# Antibody variants against a Streptomycetaceae carrier domain

The binder covers a largely helical surface of a carrier domain-containing protein from Streptomycetaceae, together with neighbouring loop residues. Charged side chains lie among small and aliphatic ones across this patch. The binder is an antibody Fv, numbered sequentially along each chain rather than by an antibody convention. All structures and outcomes here are computational estimates, and none has been measured.

Target sequence: MLTDRDVRELVAGVLELDVADVGIDKSFYGDLEMDSLHKAEFVVALERATGAEFDPADAARMDSVGDVMRLLHDRHQVP

Starting design: VH: QITLKESGPTLVKPTQTLTLTCTFSGFSLDEYGDKVSWIRQPPGKALEWLASIDWYDHKTYNPSLKSRLTVTKDTSKNQVVLTMTNMDPVDTATYYCARTTYWYFDYWGQGTLVTVSS VL: DIQMTQSPSSLSTSVGDRVTITCRASQDISDFLAWYQQKPGKAPKLLIYDADSLQSGVASRFSGSGSGTDFTFTISSLQPEDVATYFCQQTLRKPYTFGQGTKLEIK

Each trial modifies the working design, the best so far, and is compared with it.

## 1. Light-chain Arg93→Pro

Light-chain Arg93→Pro gives a much poorer predicted binder. The arginine, in CDR-L3, rests against target Asp18 and Ala20 and forms salt bridges with Asp18 and Asp21. The variant cannot be placed reliably on the target, so its contacts are unknown. Proline probably costs the charge pairing and may also distort the loop. Arginine stays.

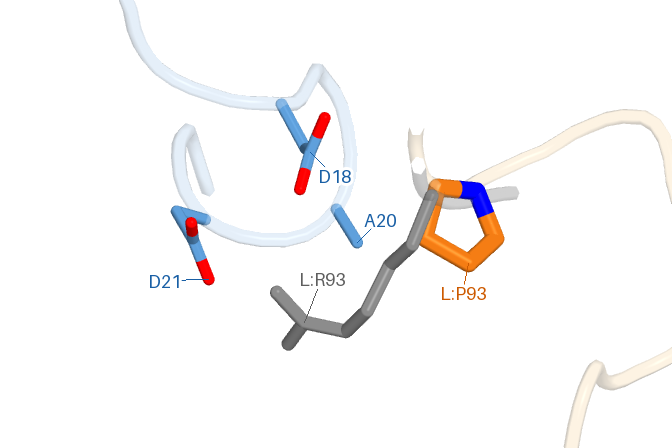
Light-chain Arg93→Pro is overlaid on the earlier design's pose, with the old side chain gray, the new one orange, and target Asp18, Ala20 and Asp21 blue. Throughout, dashed lines are the polar contacts of just the one model drawn; some don't hold up in repeat predictions, and the text doesn't count them.

## 2. Heavy-chain Tyr32→Phe

Heavy-chain Tyr32→Phe is expected to help greatly. This CDR-H1 tyrosine sits against target Leu2, Asp6 and Ala49 and hydrogen-bonds to Asp6. Phenylalanine gives up the bond, keeps those neighbours and also reaches Leu10. The mostly nonpolar surroundings seem to suit a ring without a hydroxyl. This variant becomes the working design.

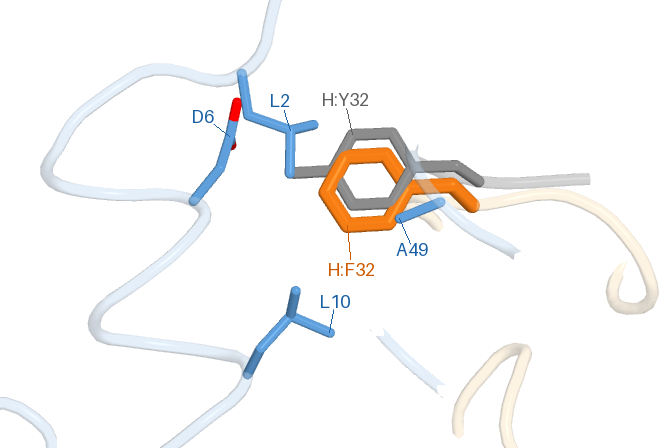
Heavy-chain Tyr32→Phe is shown with target Leu2, Asp6, Leu10 and Ala49.

## 3. Heavy-chain Tyr102→Phe

With heavy-chain Tyr102→Phe, the antibody is a far poorer predicted binder. The CDR-H3 ring still lies against target Arg5 and Glu9, but its hydrogen bond to Asp6 disappears. Elsewhere, heavy-chain Trp55 loses contact with target Ala49, and light-chain Lys94 loses its salt bridge to target Asp18. Unlike the hydroxyl removed in trial 2, this one appears to anchor the interface, and tyrosine is retained.

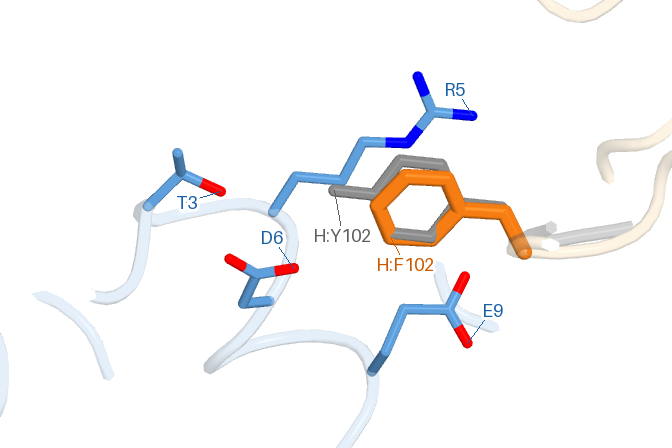
Heavy-chain Tyr102→Phe appears beside target Thr3, Arg5, Asp6 and Glu9.

## 4. Changes in CDR-H1, CDR-H2 and CDR-L3

Heavy-chain Glu31→Thr and Tyr56→Leu, together with light-chain Thr91→Asp and Leu92→Ala, make a better predicted binder. Heavy-chain position 31 has no lasting target contact before or after. Heavy-chain Tyr56 presses against target Glu41, Ala45 and Arg48, whereas leucine only grazes Leu10, Ala45 and Arg48. Light-chain Ala92 likewise trades leucine's packing against target Ala20 for faint contact with Asp18, Val19 and Ala20.

Light-chain Asp91 forms a salt bridge with target Arg5, where threonine makes no stable contact. Light-chain Asp50 now pairs with that arginine too, and light-chain Phe32 reaches target Ala20. The new charge pairing is a plausible source of the gain, but no change is tested alone. All four are carried forward.

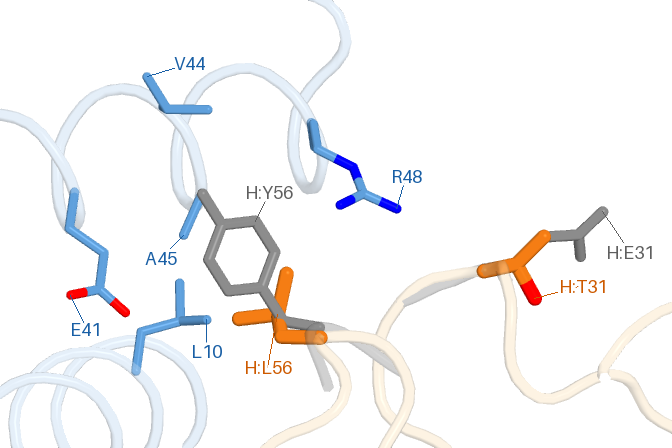
Heavy-chain Tyr56→Leu and Glu31→Thr are shown with target Leu10, Glu41, Val44, Ala45 and Arg48.

## 5. Light-chain Lys94→Tyr

Light-chain Lys94→Tyr is expected to hurt badly. The backbone at this CDR-L3 position still hydrogen-bonds to target Asp18, but the salt bridge is gone. Heavy-chain His58 and Tyr102 also lose their packing against target Gly13 and Arg5, respectively. In return, heavy-chain Trp103 settles against target Glu9, and light-chain Ala92 gains a backbone hydrogen bond with target Ala20. These gains apparently cannot replace a positive charge beside Asp18, and lysine stays.

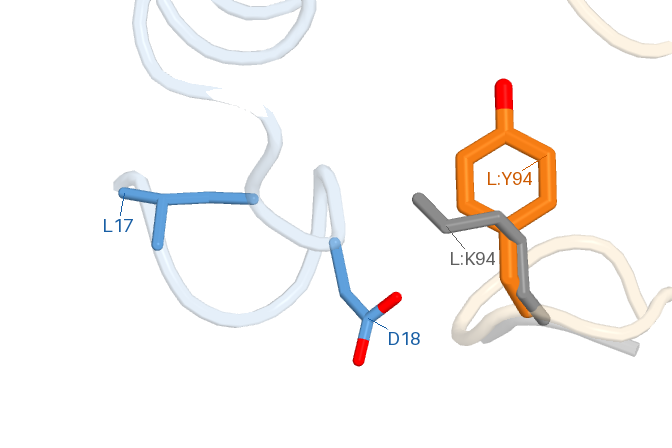
Light-chain Lys94→Tyr is drawn next to target Leu17 and Asp18.

## 6. Changes in CDR-H1, CDR-H3, CDR-L1 and CDR-L3

Combining heavy-chain Phe32→Tyr and Tyr102→His with light-chain Phe32→Leu and Lys94→Leu yields a much poorer predicted binder. No dependable bound arrangement emerges. In the working design, the replaced residues supply, among other contacts, packing against target Leu10 and Val19, a hydrogen bond to Asp6 and a salt bridge to Asp18. Earlier trials suggest that three of these positions are sensitive, but the loss cannot be apportioned. None of the changes is kept.

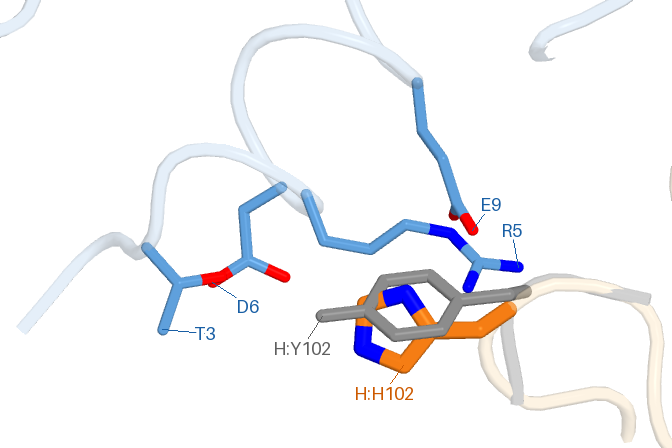
Heavy-chain Tyr102→His is shown with target Thr3, Arg5, Asp6 and Glu9.

## 7. Heavy-chain Trp103→Gly

Heavy-chain Trp103→Gly produces a better predicted binder. The CDR-H3 tryptophan hydrogen-bonds to target Glu9, while glycine only brushes Arg5. Light-chain Ala92 gains a backbone-to-backbone hydrogen bond with target Ala20, as light-chain Phe32 loses contact with that residue. The contacts do not clearly explain the gain, though removing a bulky ring may let nearby loops settle. Glycine joins the working design.

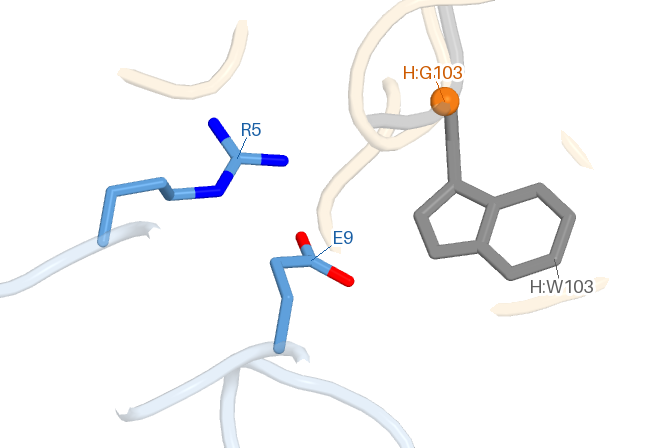
Heavy-chain Trp103→Gly appears with target Arg5 and Glu9.

## 8. Changes in CDR-H3, CDR-L1 and CDR-L3

Heavy-chain Tyr102→Asn and light-chain Phe32→Tyr, Ala92→Leu and Lys94→Arg are together expected to hurt severely. Asparagine stays against target Arg5 and Glu9 but lacks the hydrogen bonds that tyrosine now makes to Thr3 and Asp6. Light-chain Arg93 also loses its packing against target Ala20.

Several contacts are added: light-chain Tyr32 hydrogen-bonds to target Arg8, light-chain Leu92 leans on target Ala20, and light-chain Arg94 bonds to the target's Leu17 backbone while still pairing with Asp18. Heavy-chain Lys35 gains a salt bridge with target Glu9. Given trial 3, losing heavy-chain Tyr102 may outweigh all of these, although its effect is not isolated here. The set is discarded.

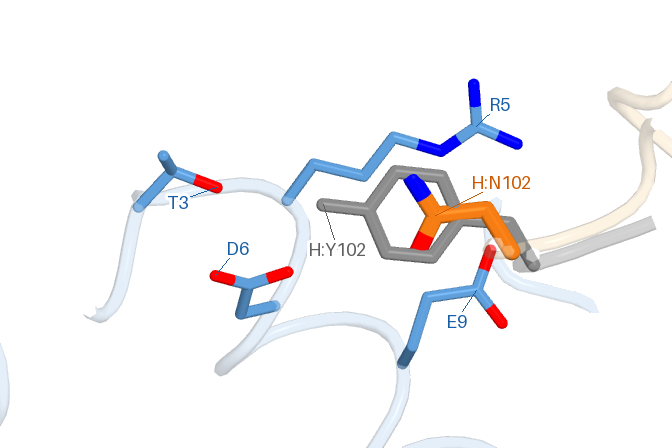
Heavy-chain Tyr102→Asn is drawn among target Thr3, Arg5, Asp6 and Glu9.

## 9. Light-chain Phe32→Trp

Light-chain Phe32→Trp leaves predicted binding about the same. The larger CDR-L1 ring keeps contact with target Arg5 and Val19 and extends to Arg8 and Ala20. Target Arg5 gains a hydrogen bond with the backbone of light-chain Asp91 but loses its salt bridge with light-chain Asp50. These effects may cancel, and phenylalanine stays.

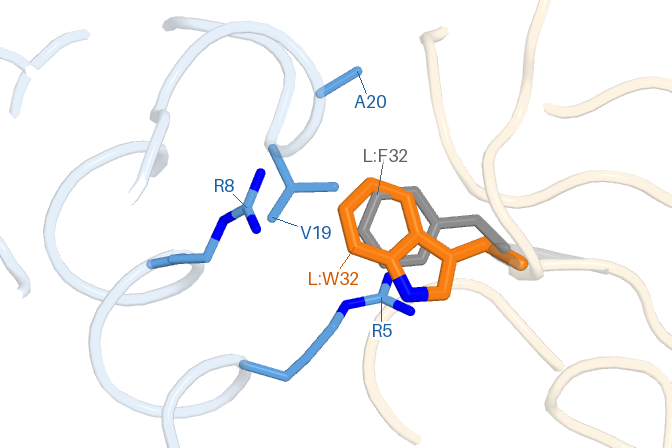
Light-chain Phe32→Trp is shown with target Arg5, Arg8, Val19 and Ala20.

## 10. Heavy-chain Leu56→Phe

Heavy-chain Leu56→Phe is expected neither to help nor to hurt. Where the CDR-H2 leucine skims the surface, phenylalanine lies against target Glu41, Val44, Ala45 and Arg48, and heavy-chain Trp55 gains contact with target Leu10. Fuller packing here seems to add little, for reasons the contacts do not reveal. Leucine remains.

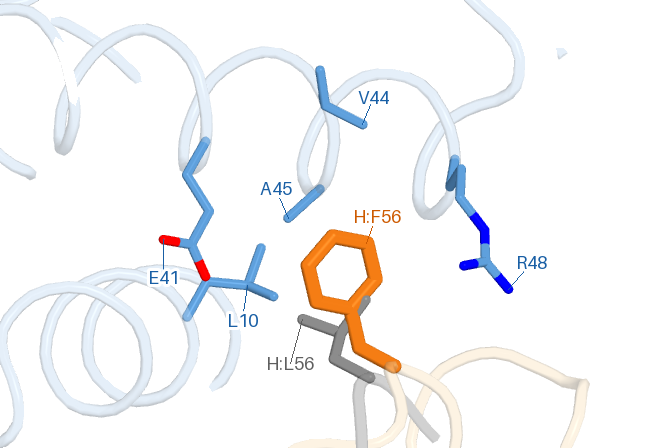
Heavy-chain Leu56→Phe appears beside target Leu10, Glu41, Val44, Ala45 and Arg48.

## 11. Heavy-chain Trp55→Ser

Heavy-chain Trp55→Ser makes a poorer predicted binder. The CDR-H2 tryptophan covers target Arg48 and Ala49, whereas serine holds no persistent contact. A broad ring can lie along an arginine side chain, and serine is probably too short to substitute. Tryptophan is kept.

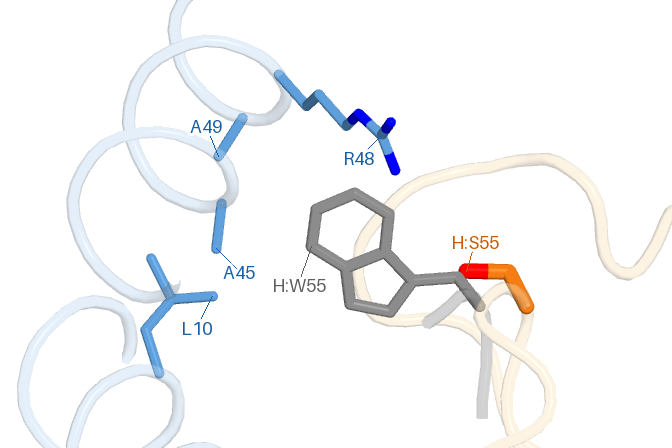
Heavy-chain Trp55→Ser is shown with target Leu10, Ala45, Arg48 and Ala49.

## 12. Light-chain Phe32→Lys

After light-chain Phe32→Lys, predicted binding is essentially unchanged. Lysine lies against target Arg5 and Val19 as the ring does, although its positive charge comes close to Arg5 and Arg8. Its long hydrocarbon stem may provide enough packing, with little apparent cost from repulsion. The change is not adopted.

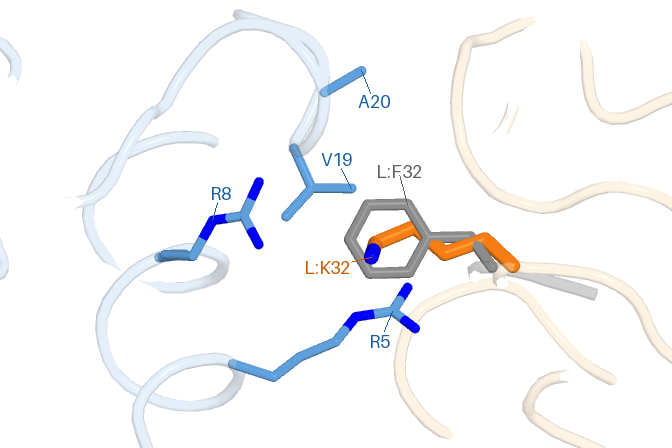
Light-chain Phe32→Lys is drawn with target Arg5, Arg8, Val19 and Ala20.

## 13. Heavy-chain Trp55→Leu

Heavy-chain Trp55→Leu is expected to hurt. Like serine, leucine loses the contacts with target Arg48 and Ala49 and finds no stable replacement. Hydrophobicity alone therefore seems insufficient, which points to the reach and flat face of the indole ring. Tryptophan again stays.

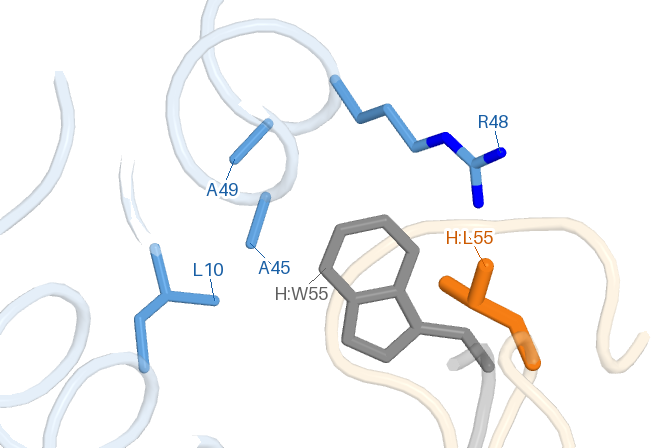
Heavy-chain Trp55→Leu appears with target Leu10, Ala45, Arg48 and Ala49.

## 14. Heavy-chain Asp30→Arg

Heavy-chain Asp30→Arg gives a comparable predicted binder. Either residue at this CDR-H1 position makes only glancing contact with target Arg48, so the site is probably too peripheral for a charge reversal to matter. Aspartate is retained.

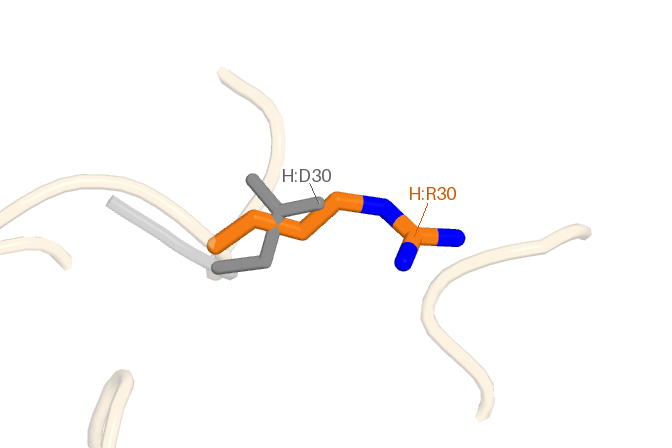
Heavy-chain Asp30→Arg is shown with no target residue near enough to draw.

## 15. Changes in CDR-H2, CDR-H3, CDR-L1 and CDR-L3

Heavy-chain Leu56→Tyr and Tyr102→Asn, with light-chain Phe32→Tyr and Ala92→Gln, give a far poorer predicted binder. Heavy-chain Tyr56 rests against target Glu41, Ala45 and Arg48, and light-chain Tyr32 hydrogen-bonds to target Arg8. Heavy-chain Lys35 pairs with target Glu9, and heavy-chain Trp55 reaches target Leu10.

However, light-chain Gln92 touches target Ala20 without the earlier backbone hydrogen bond, and heavy-chain Asn102 again lacks the bonds to target Thr3 and Asp6. As in trial 8, the missing tyrosine is a likely but unproven contributor. The working design stands.

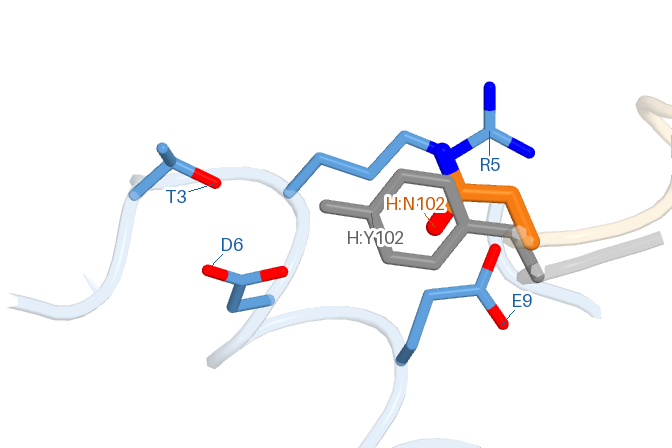
Heavy-chain Tyr102→Asn is shown beside target Thr3, Arg5, Asp6 and Glu9.

## 16. Heavy-chain Tyr102→Asp

Heavy-chain Tyr102→Asp is expected to hurt. Aspartate keeps contact with target Arg5 and Glu9, but loses the hydrogen bonds to Thr3 and Asp6 and brings negative charge near Asp6 and Glu9. It forms a salt bridge with Arg5, and heavy-chain Lys35 forms one with target Glu9. This compensation may explain why the loss is milder than with phenylalanine. Tyrosine stays.

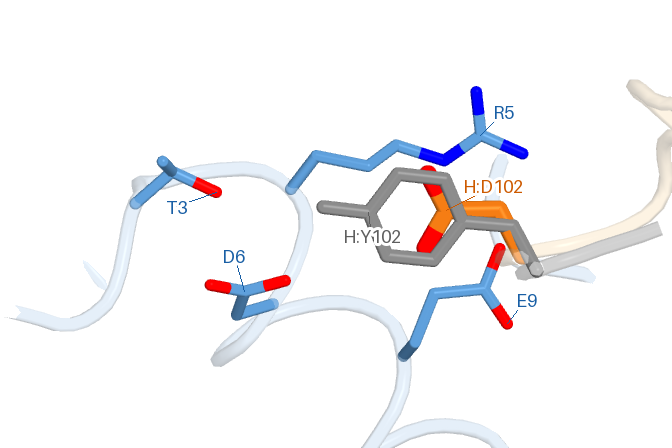
Heavy-chain Tyr102→Asp is drawn with target Thr3, Arg5, Asp6 and Glu9.

## The resulting design

The best design overall comes from trial 7 and is a much better predicted binder than the start, with a confidently modelled interface. It carries heavy-chain Glu31→Thr, Tyr32→Phe, Tyr56→Leu and Trp103→Gly, plus light-chain Thr91→Asp and Leu92→Ala.

Final design: VH: QITLKESGPTLVKPTQTLTLTCTFSGFSLDTFGDKVSWIRQPPGKALEWLASIDWLDHKTYNPSLKSRLTVTKDTSKNQVVLTMTNMDPVDTATYYCARTTYGYFDYWGQGTLVTVSS VL: DIQMTQSPSSLSTSVGDRVTITCRASQDISDFLAWYQQKPGKAPKLLIYDADSLQSGVASRFSGSGSGTDFTFTISSLQPEDVATYFCQQDARKPYTFGQGTKLEIK

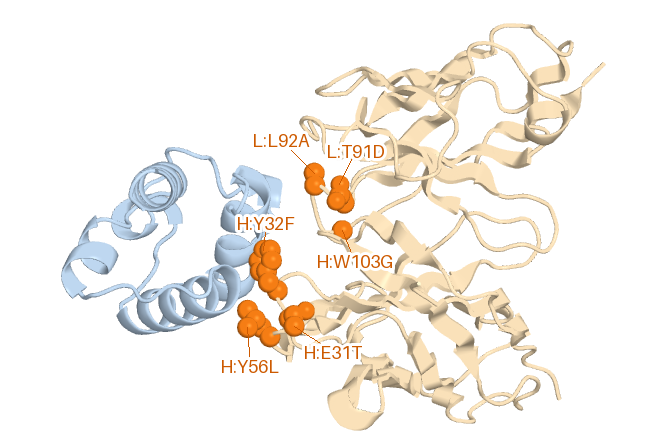
The whole final complex shows the target in pale blue, the binder in pale orange, and side chains that differ from the start as orange spheres.

## What this target wants from a binder

The predictions favor distinct aromatic residues against the helices. Heavy-chain Phe32 suits the nonpolar patch of target Leu2, Leu10 and Ala49, heavy-chain Trp55 spans target Arg48 and Ala49, and heavy-chain Tyr102 hydrogen-bonds to target Thr3 and Asp6. At heavy-chain position 103, glycine is preferred to tryptophan. Heavy-chain His58 contacts target Gly13, Val14 and Glu41, though no trial varies it.

They also favor complementary charges: positive light-chain Arg93 and Lys94 facing the target's Asp18 and Asp21 patch, and negative light-chain Asp50 and Asp91 around target Arg5. Support for the acidic pair is less direct, since Asp91 arrives with other changes.

Heavy-chain positions 30 and 56 and light-chain position 32 tolerate the single changes tried, and extra contacts there bring no predicted gain. The changes to avoid are replacing heavy-chain Tyr102, shrinking heavy-chain Trp55, and putting proline at light-chain position 93 or an uncharged residue at light-chain position 94.